Substitutions in a minibinder against a YhcH/YjgK/YiaL family protein

The target was a YhcH/YjgK/YiaL family protein from Peptostreptococcaceae: MIYNKFSYKKFEEEFLQKIFEFLEKNDVSKFENGRYDIDKDNLFLNIATYNTTTPENRVWEAHKEYIDVHMMIKGKEKMCTAFIENVNITEYHEDSDYVEISDIKGDISQIVLNEGEYLVCYPQDVHKTACIVEKEEEVKKAIFKVRV

The starting design was a minibinder of 71 residues: GMSEAKKKEVLEEAKQIVEEYPNAGEGELKKLLRRFAIKKARAFNVAPAEMMDEMQKAFKALMAIKKKKEQ

The site was built largely from the target's strands and loops, and the binder met it with its second and third helices. From the second helix, binder R34 lay against target N57, R58 and V59, while binder R35 formed salt bridges with target E91 and E100. Binder I38, K39 and R42 covered target E61, H93, S96 and Y98. From the third helix, binder A49, E50 and D53 gathered around target Y50, and binder M52 rested on target R58 and V59.

All the structures and outcomes that follow came from computation, and none was measured in the laboratory. Each candidate was made from the best design so far, the incumbent, and compared with it. Substitutions always refer to the binder.

The first candidate carried F44M, replacing a second-helix phenylalanine that had no lasting contact with the target. Predicted binding was improved, and this became the incumbent. The methionine made no lasting contact either, but neighboring binder N45 now lay against target R35. A more flexible side chain may have let the end of the helix settle differently.

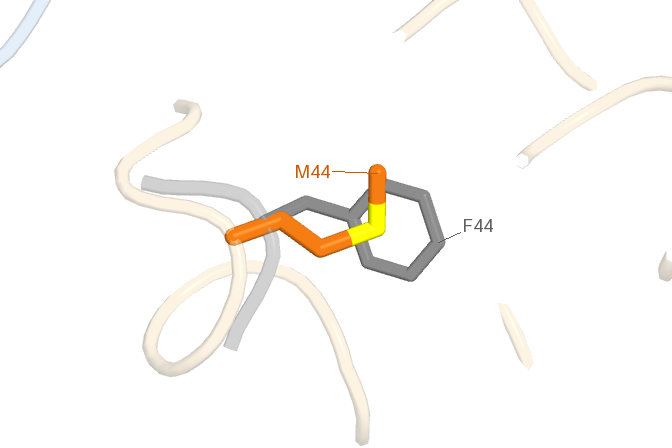
F44M, with the old side chain gray and the new one orange; target residues, blue in close-ups, were too distant to be drawn here. These views use one predicted model apiece and draw its polar contacts as dashes; a bond that most other predictions lack is treated as absent in the text.

Next came A47G+Q56E. Binder A47, in the loop between the two helices, grazed target N46, A48 and I143, and binder Q56, in the third helix, grazed target T53 and N57. The candidate underperformed badly in silico and was dropped. It could not be placed reliably on the target. Glycine may have loosened the loop, or the added negative charge may have been unwelcome.

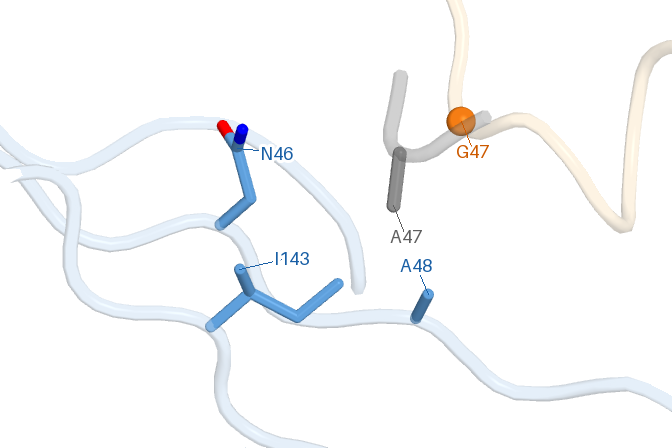
A47G beside target N46, A48 and I143.

G1L changed the binder's first residue, which only brushed target N33. Predicted binding was greatly reduced, so the glycine stayed. No dependable bound arrangement emerged, and so faint an original contact did not explain so large a loss.

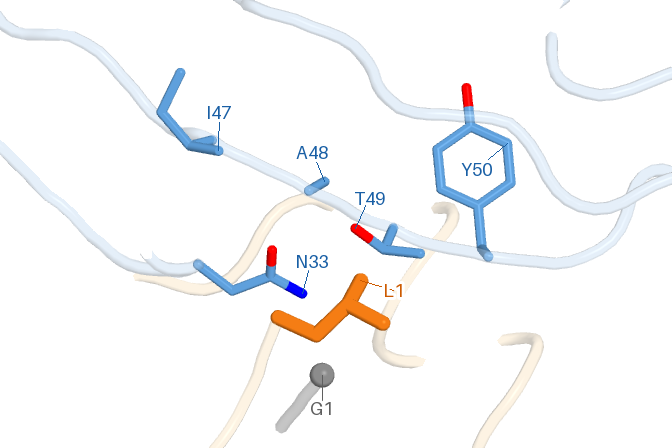
G1L, laid onto the earlier design's pose, near target N33, A48 and Y50.

In R34I+N45Q, the second-helix arginine had rested on target N57 and V59, and the loop asparagine on target R35. This candidate outperformed the incumbent in silico, and both substitutions were kept. Binder I34 sat against target V59, while binder Q45 only skimmed target G34 and R35. The third helix gave up contacts, including a backbone hydrogen bond from binder A49 to target R58. Isoleucine plausibly suited the nonpolar valine and removed a positive charge near target R58, but neither substitution was tested alone.

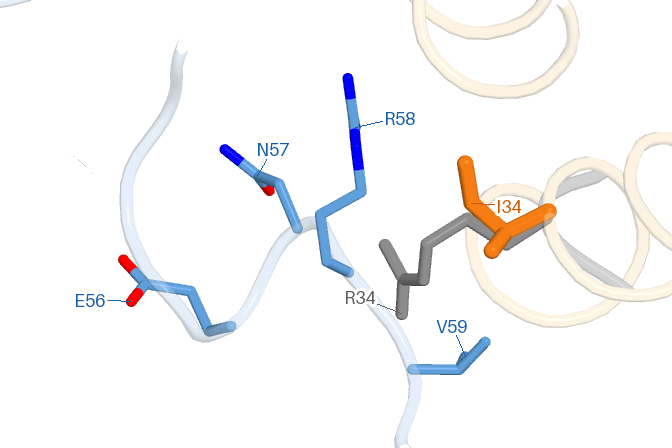
R34I beside target E56, N57, R58 and V59.

K39R+P48A altered a second-helix lysine lying on target H93 and Y98, and a third-helix proline at the fringe of target E61. Predicted binding was essentially unchanged, and the incumbent stood. Binder R39 kept both ring contacts and added a hydrogen bond to target H93, while binder A48 had no persistent partner. Arginine's long chain seemed able to stand in for lysine's.

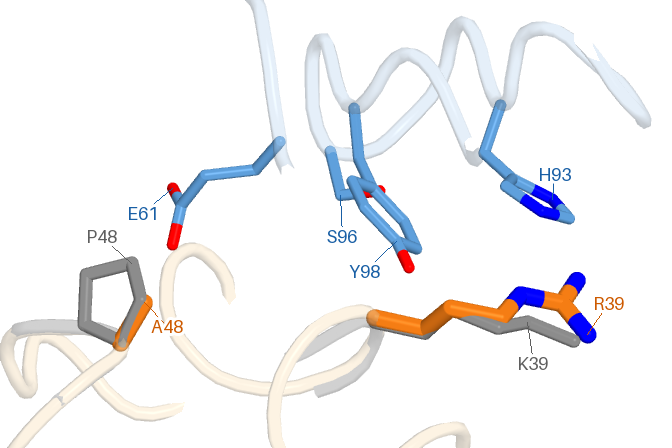
K39R+P48A with target E61, H93, S96 and Y98.

R35K+A47G exchanged the binder arginine that paired with target E100, along with the loop alanine near target N46, A48 and I143. Predicted binding was sharply reduced, and neither change was kept. The binder found no convincing position on the target. Glycine at binder position 47 had now appeared in two heavy losses, which cast suspicion on it, although lysine's shorter reach could also have mattered.

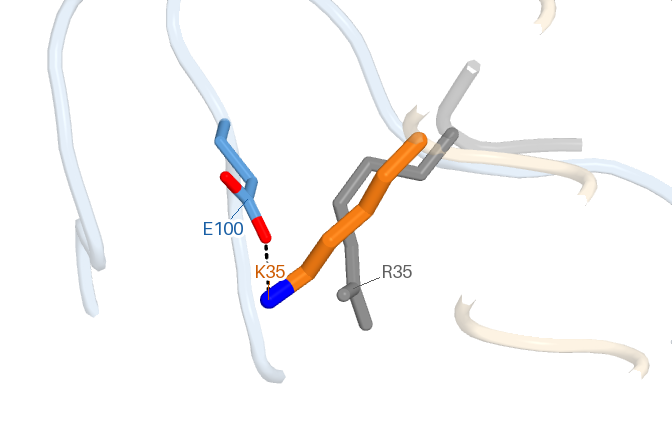
R35K beside target E100.

K30R+A49D involved both helices. Binder K30 had hydrogen-bonded to target N57, and binder A49 had leaned on target Y50. The pair outperformed the incumbent in silico and was carried forward. Binder R30 kept the hydrogen bond and also lay against target N57. Binder D49 stayed on target Y50, formed salt bridges with target R58 and K141, and gained a hydrogen bond to target T129 and a backbone one to target R58. Elsewhere, binder A47 settled onto target N46 and A48, while binder I38, R42 and E50 lost contacts. The aspartate's pairing with basic residues probably outweighed its closeness to the acidic target E61, though its share of the gain was not isolated.

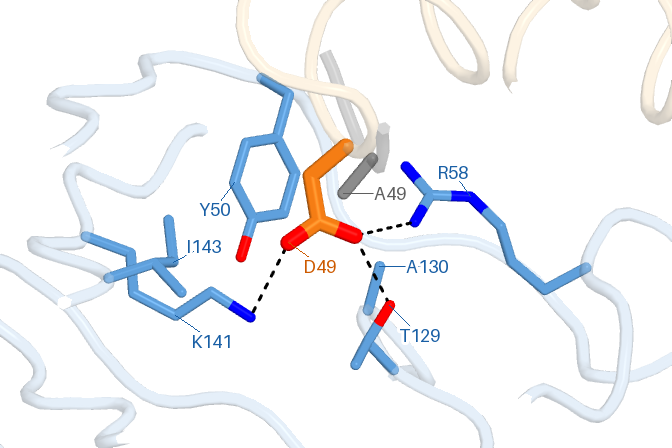
A49D among target Y50, R58, T129 and K141.

I38L changed the branching of a second-helix side chain that touched target Y98. Predicted binding was improved, and leucine joined the incumbent. It reached both target Y98 and E61, and binder R42 regained target S96, although binder A47 slipped off target A48. Since the two side chains are equal in size and both nonpolar, the benefit probably came from shape, perhaps helped by leucine's greater preference for helices.

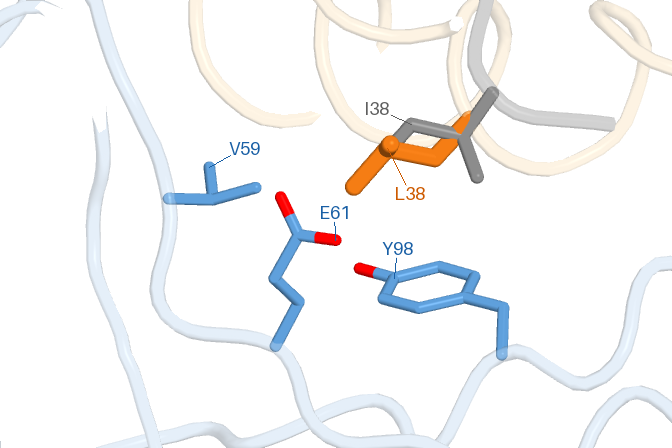
I38L beside target V59, E61 and Y98.

With K39T, the binder lysine spanning target H93 and Y98 became a short, branched residue. The candidate underperformed by a wide margin in silico and was set aside. Threonine retained only target H93. Binder R35 also left target V59 and Y98 and picked up target H93, and binder R30 lost target E56. Uncovering the tyrosine ring was a likely cost.

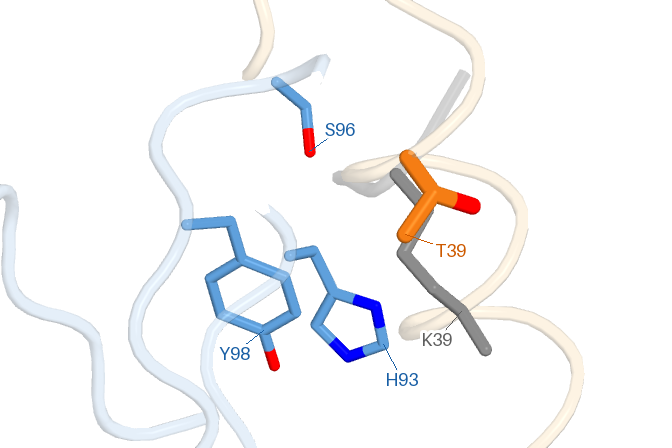
K39T beside target H93, S96 and Y98.

K39A cut the same lysine, still lying on target H93 and Y98, down to a methyl group. Predicted binding was reduced, though less severely than with threonine, and lysine remained. Alanine touched target H93 and made a backbone hydrogen bond to target S96, but it too missed target Y98. Length therefore seemed to matter, and alanine's better fit in a helix may have softened the loss.

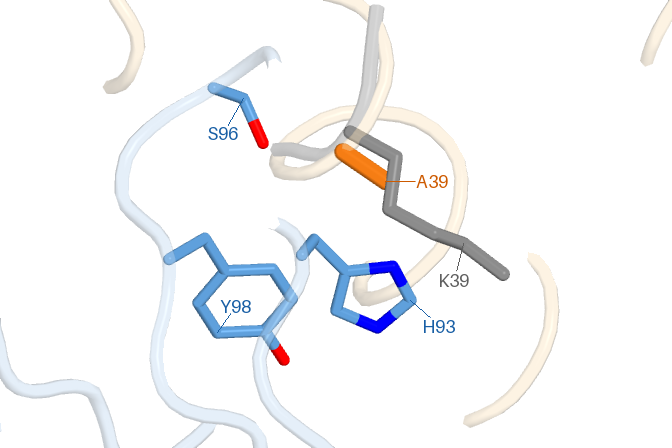
K39A beside target H93, S96 and Y98.

R35P+L38N changed the middle of the second helix. Binder R35 had stretched over target V59, Y98 and E100 and hydrogen-bonded to the backbone of target I101, while binder L38 had covered target E61 and Y98. In silico the candidate underperformed severely, and it was discarded. Its placement was too uncertain to read contacts from. Proline could have distorted the helix, and asparagine put a polar group where leucine had met an aromatic ring.

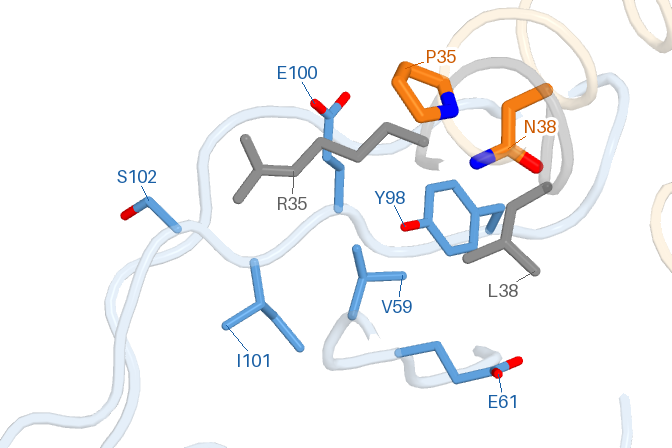
R35P+L38N with target V59, E61, Y98, E100 and I101.

I34L replaced the binder isoleucine resting on target R58 and V59. Predicted binding stayed about level, so isoleucine was retained. Leucine held the same partners and also reached target N57, suggesting that this position was tolerant of a different nonpolar shape.

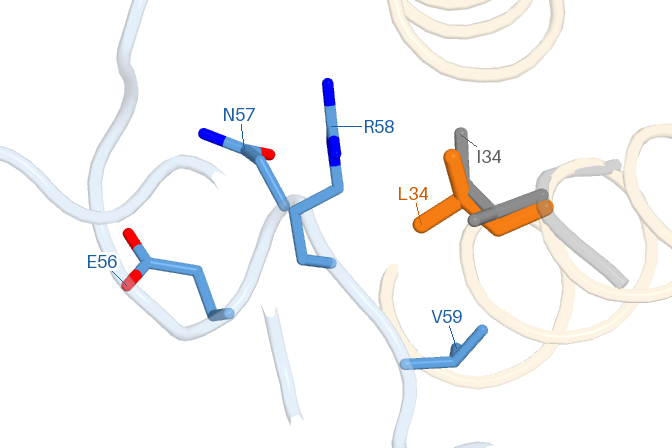
I34L beside target E56, N57, R58 and V59.

K39R+R42K swapped two basic residues of the second helix. Binder K39 lay on target H93 and Y98, and binder R42 touched target S96 and hydrogen-bonded to the backbone of target D95. The candidate roughly matched the incumbent in silico and did not replace it. Binder R39 preserved both ring contacts, whereas binder K42 merely brushed target D95. The contacts of binder R42 may have been dispensable, unless the two changes offset each other.

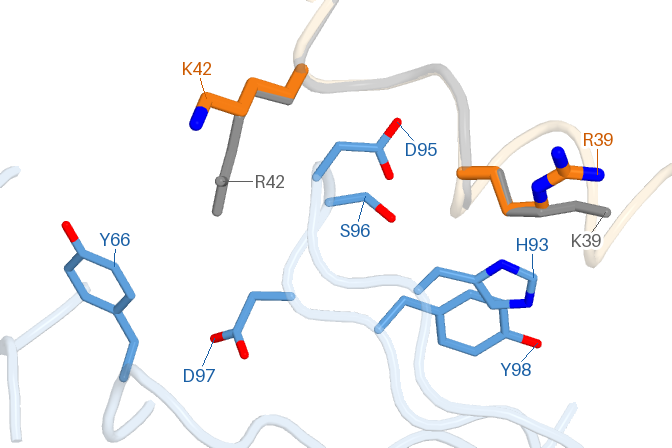
K39R+R42K with target H93, D95, S96 and Y98.

D53N removed the charge from a third-helix aspartate that sat against target Y50 and hydrogen-bonded to the backbone of target N51. Predicted binding was steeply reduced, and the aspartate stayed. Despite the nearly identical shape, no trustworthy complex was modelled. A carboxylate accepts hydrogen bonds more strongly than an amide, and its charge may also have complemented nearby target R58.

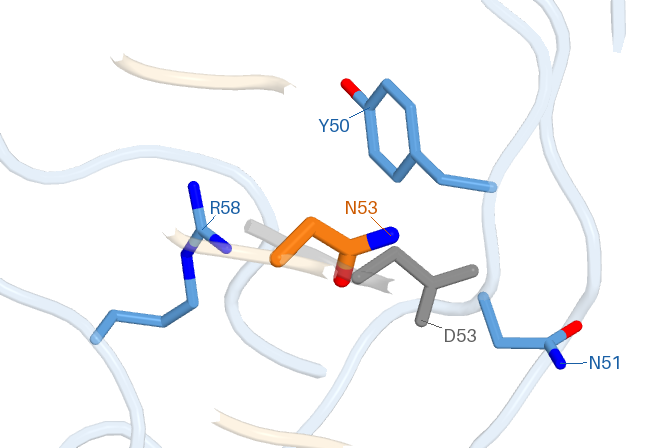
D53N beside target Y50, N51 and R58.

I34V+D53S shortened both the binder isoleucine on target R58 and V59 and the binder aspartate on target Y50 and N51. This pair underperformed heavily in silico and was not kept. The binder's position was again unresolved. Given D53N, losing the carboxylate was the likelier cause, though a cost from the smaller valine could not be excluded.

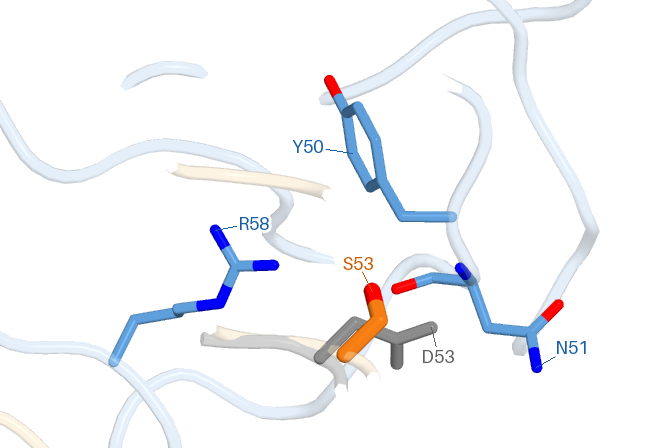
D53S, laid onto the earlier design's pose, with target Y50, N51 and R58.

I34M put a flexible, unbranched chain where binder I34 met target R58 and V59. There was no appreciable change in predicted binding, and the incumbent held. Methionine kept both partners, while binder K31 gained target V59 and binder R30 lost target E56. Isoleucine, leucine and methionine thus appeared to cover this patch about equally well.

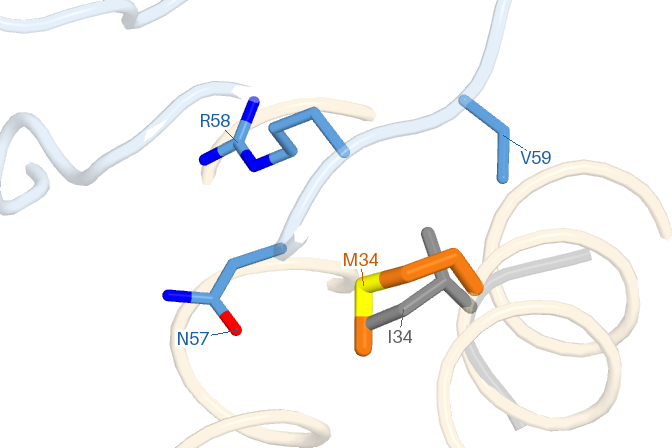
I34M beside target N57, R58 and V59.

R42V+M52D replaced the second-helix arginine at target D95 and S96, and the third-helix methionine lying along target R58. Predicted binding was drastically reduced, and both original residues stayed. No clear binding mode remained to inspect. Aspartate might have paired with target R58, but it lacked methionine's reach and added negative charge near binder D49 and D53. Valine, short and poorly suited to helices, could equally have been responsible.

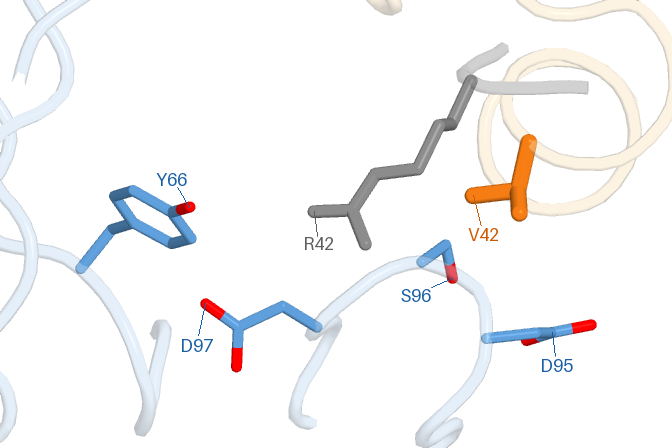
R42V beside target Y66, D95, S96 and D97.

L38I+E50R restored isoleucine where binder L38 touched target E61 and Y98, and reversed the charge of binder E50, which hydrogen-bonded to target N33. The candidate greatly underperformed the incumbent in silico and was rejected. It had no well-defined place on the target. Isoleucine had already fared less well than leucine here, and the arginine may have added to that cost by disrupting the bond to target N33.

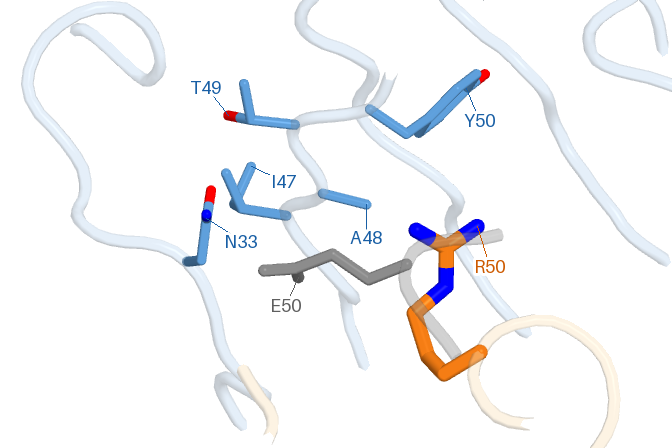
E50R beside target N33, A48, T49 and Y50.

The best design overall was the incumbent established by I38L. It carried K30R+R34I+I38L+F44M+N45Q+A49D, had a confidently modelled interface, and far outperformed the starting design in silico.

Its sequence was: GMSEAKKKEVLEEAKQIVEEYPNAGEGELRKLLIRFALKKARAMQVAPDEMMDEMQKAFKALMAIKKKKEQ

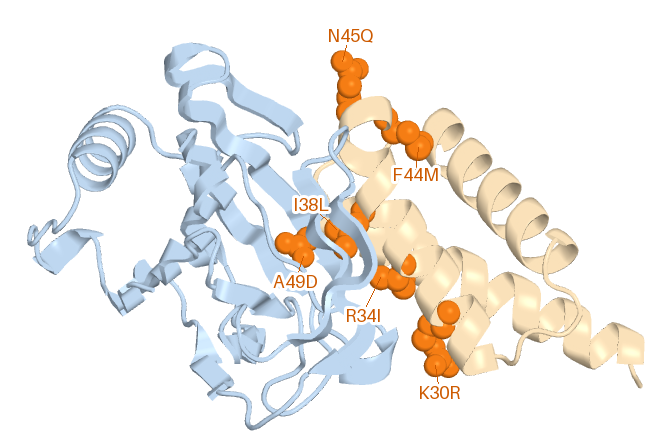
The whole final complex, with the target pale blue, the binder pale orange and side chains that differ from the start as orange spheres.

Taken together, the predictions favored an acidic face on the binder's third helix. The clearest case was aspartate at binder position 53, against target Y50 and the backbone of target N51, where even asparagine was a poor replacement. Aspartate at binder position 49, reaching target R58, K141 and T129, was favored together with arginine at binder position 30 on target N57. Binder E50 at target N33 and binder M52 at target R58 seemed worth keeping, though each was changed only as part of a pair.

On the second helix, the predictions favored covering target V59 and Y98. That meant isoleucine, leucine or methionine at binder position 34, leucine over isoleucine at 38, and a long side chain such as lysine or arginine at 39. Binder R35 spanned both of those target residues, while methionine at binder position 44 helped without a steady contact of its own.

The predictions argued against shortening binder K39 to alanine or threonine, neutralizing binder D53, and putting leucine at the binder's first position. With less certainty, because the substitutions came in pairs, they also argued against proline or asparagine in the middle of the second helix's contact face, glycine at binder position 47, and a positive charge at binder position 50.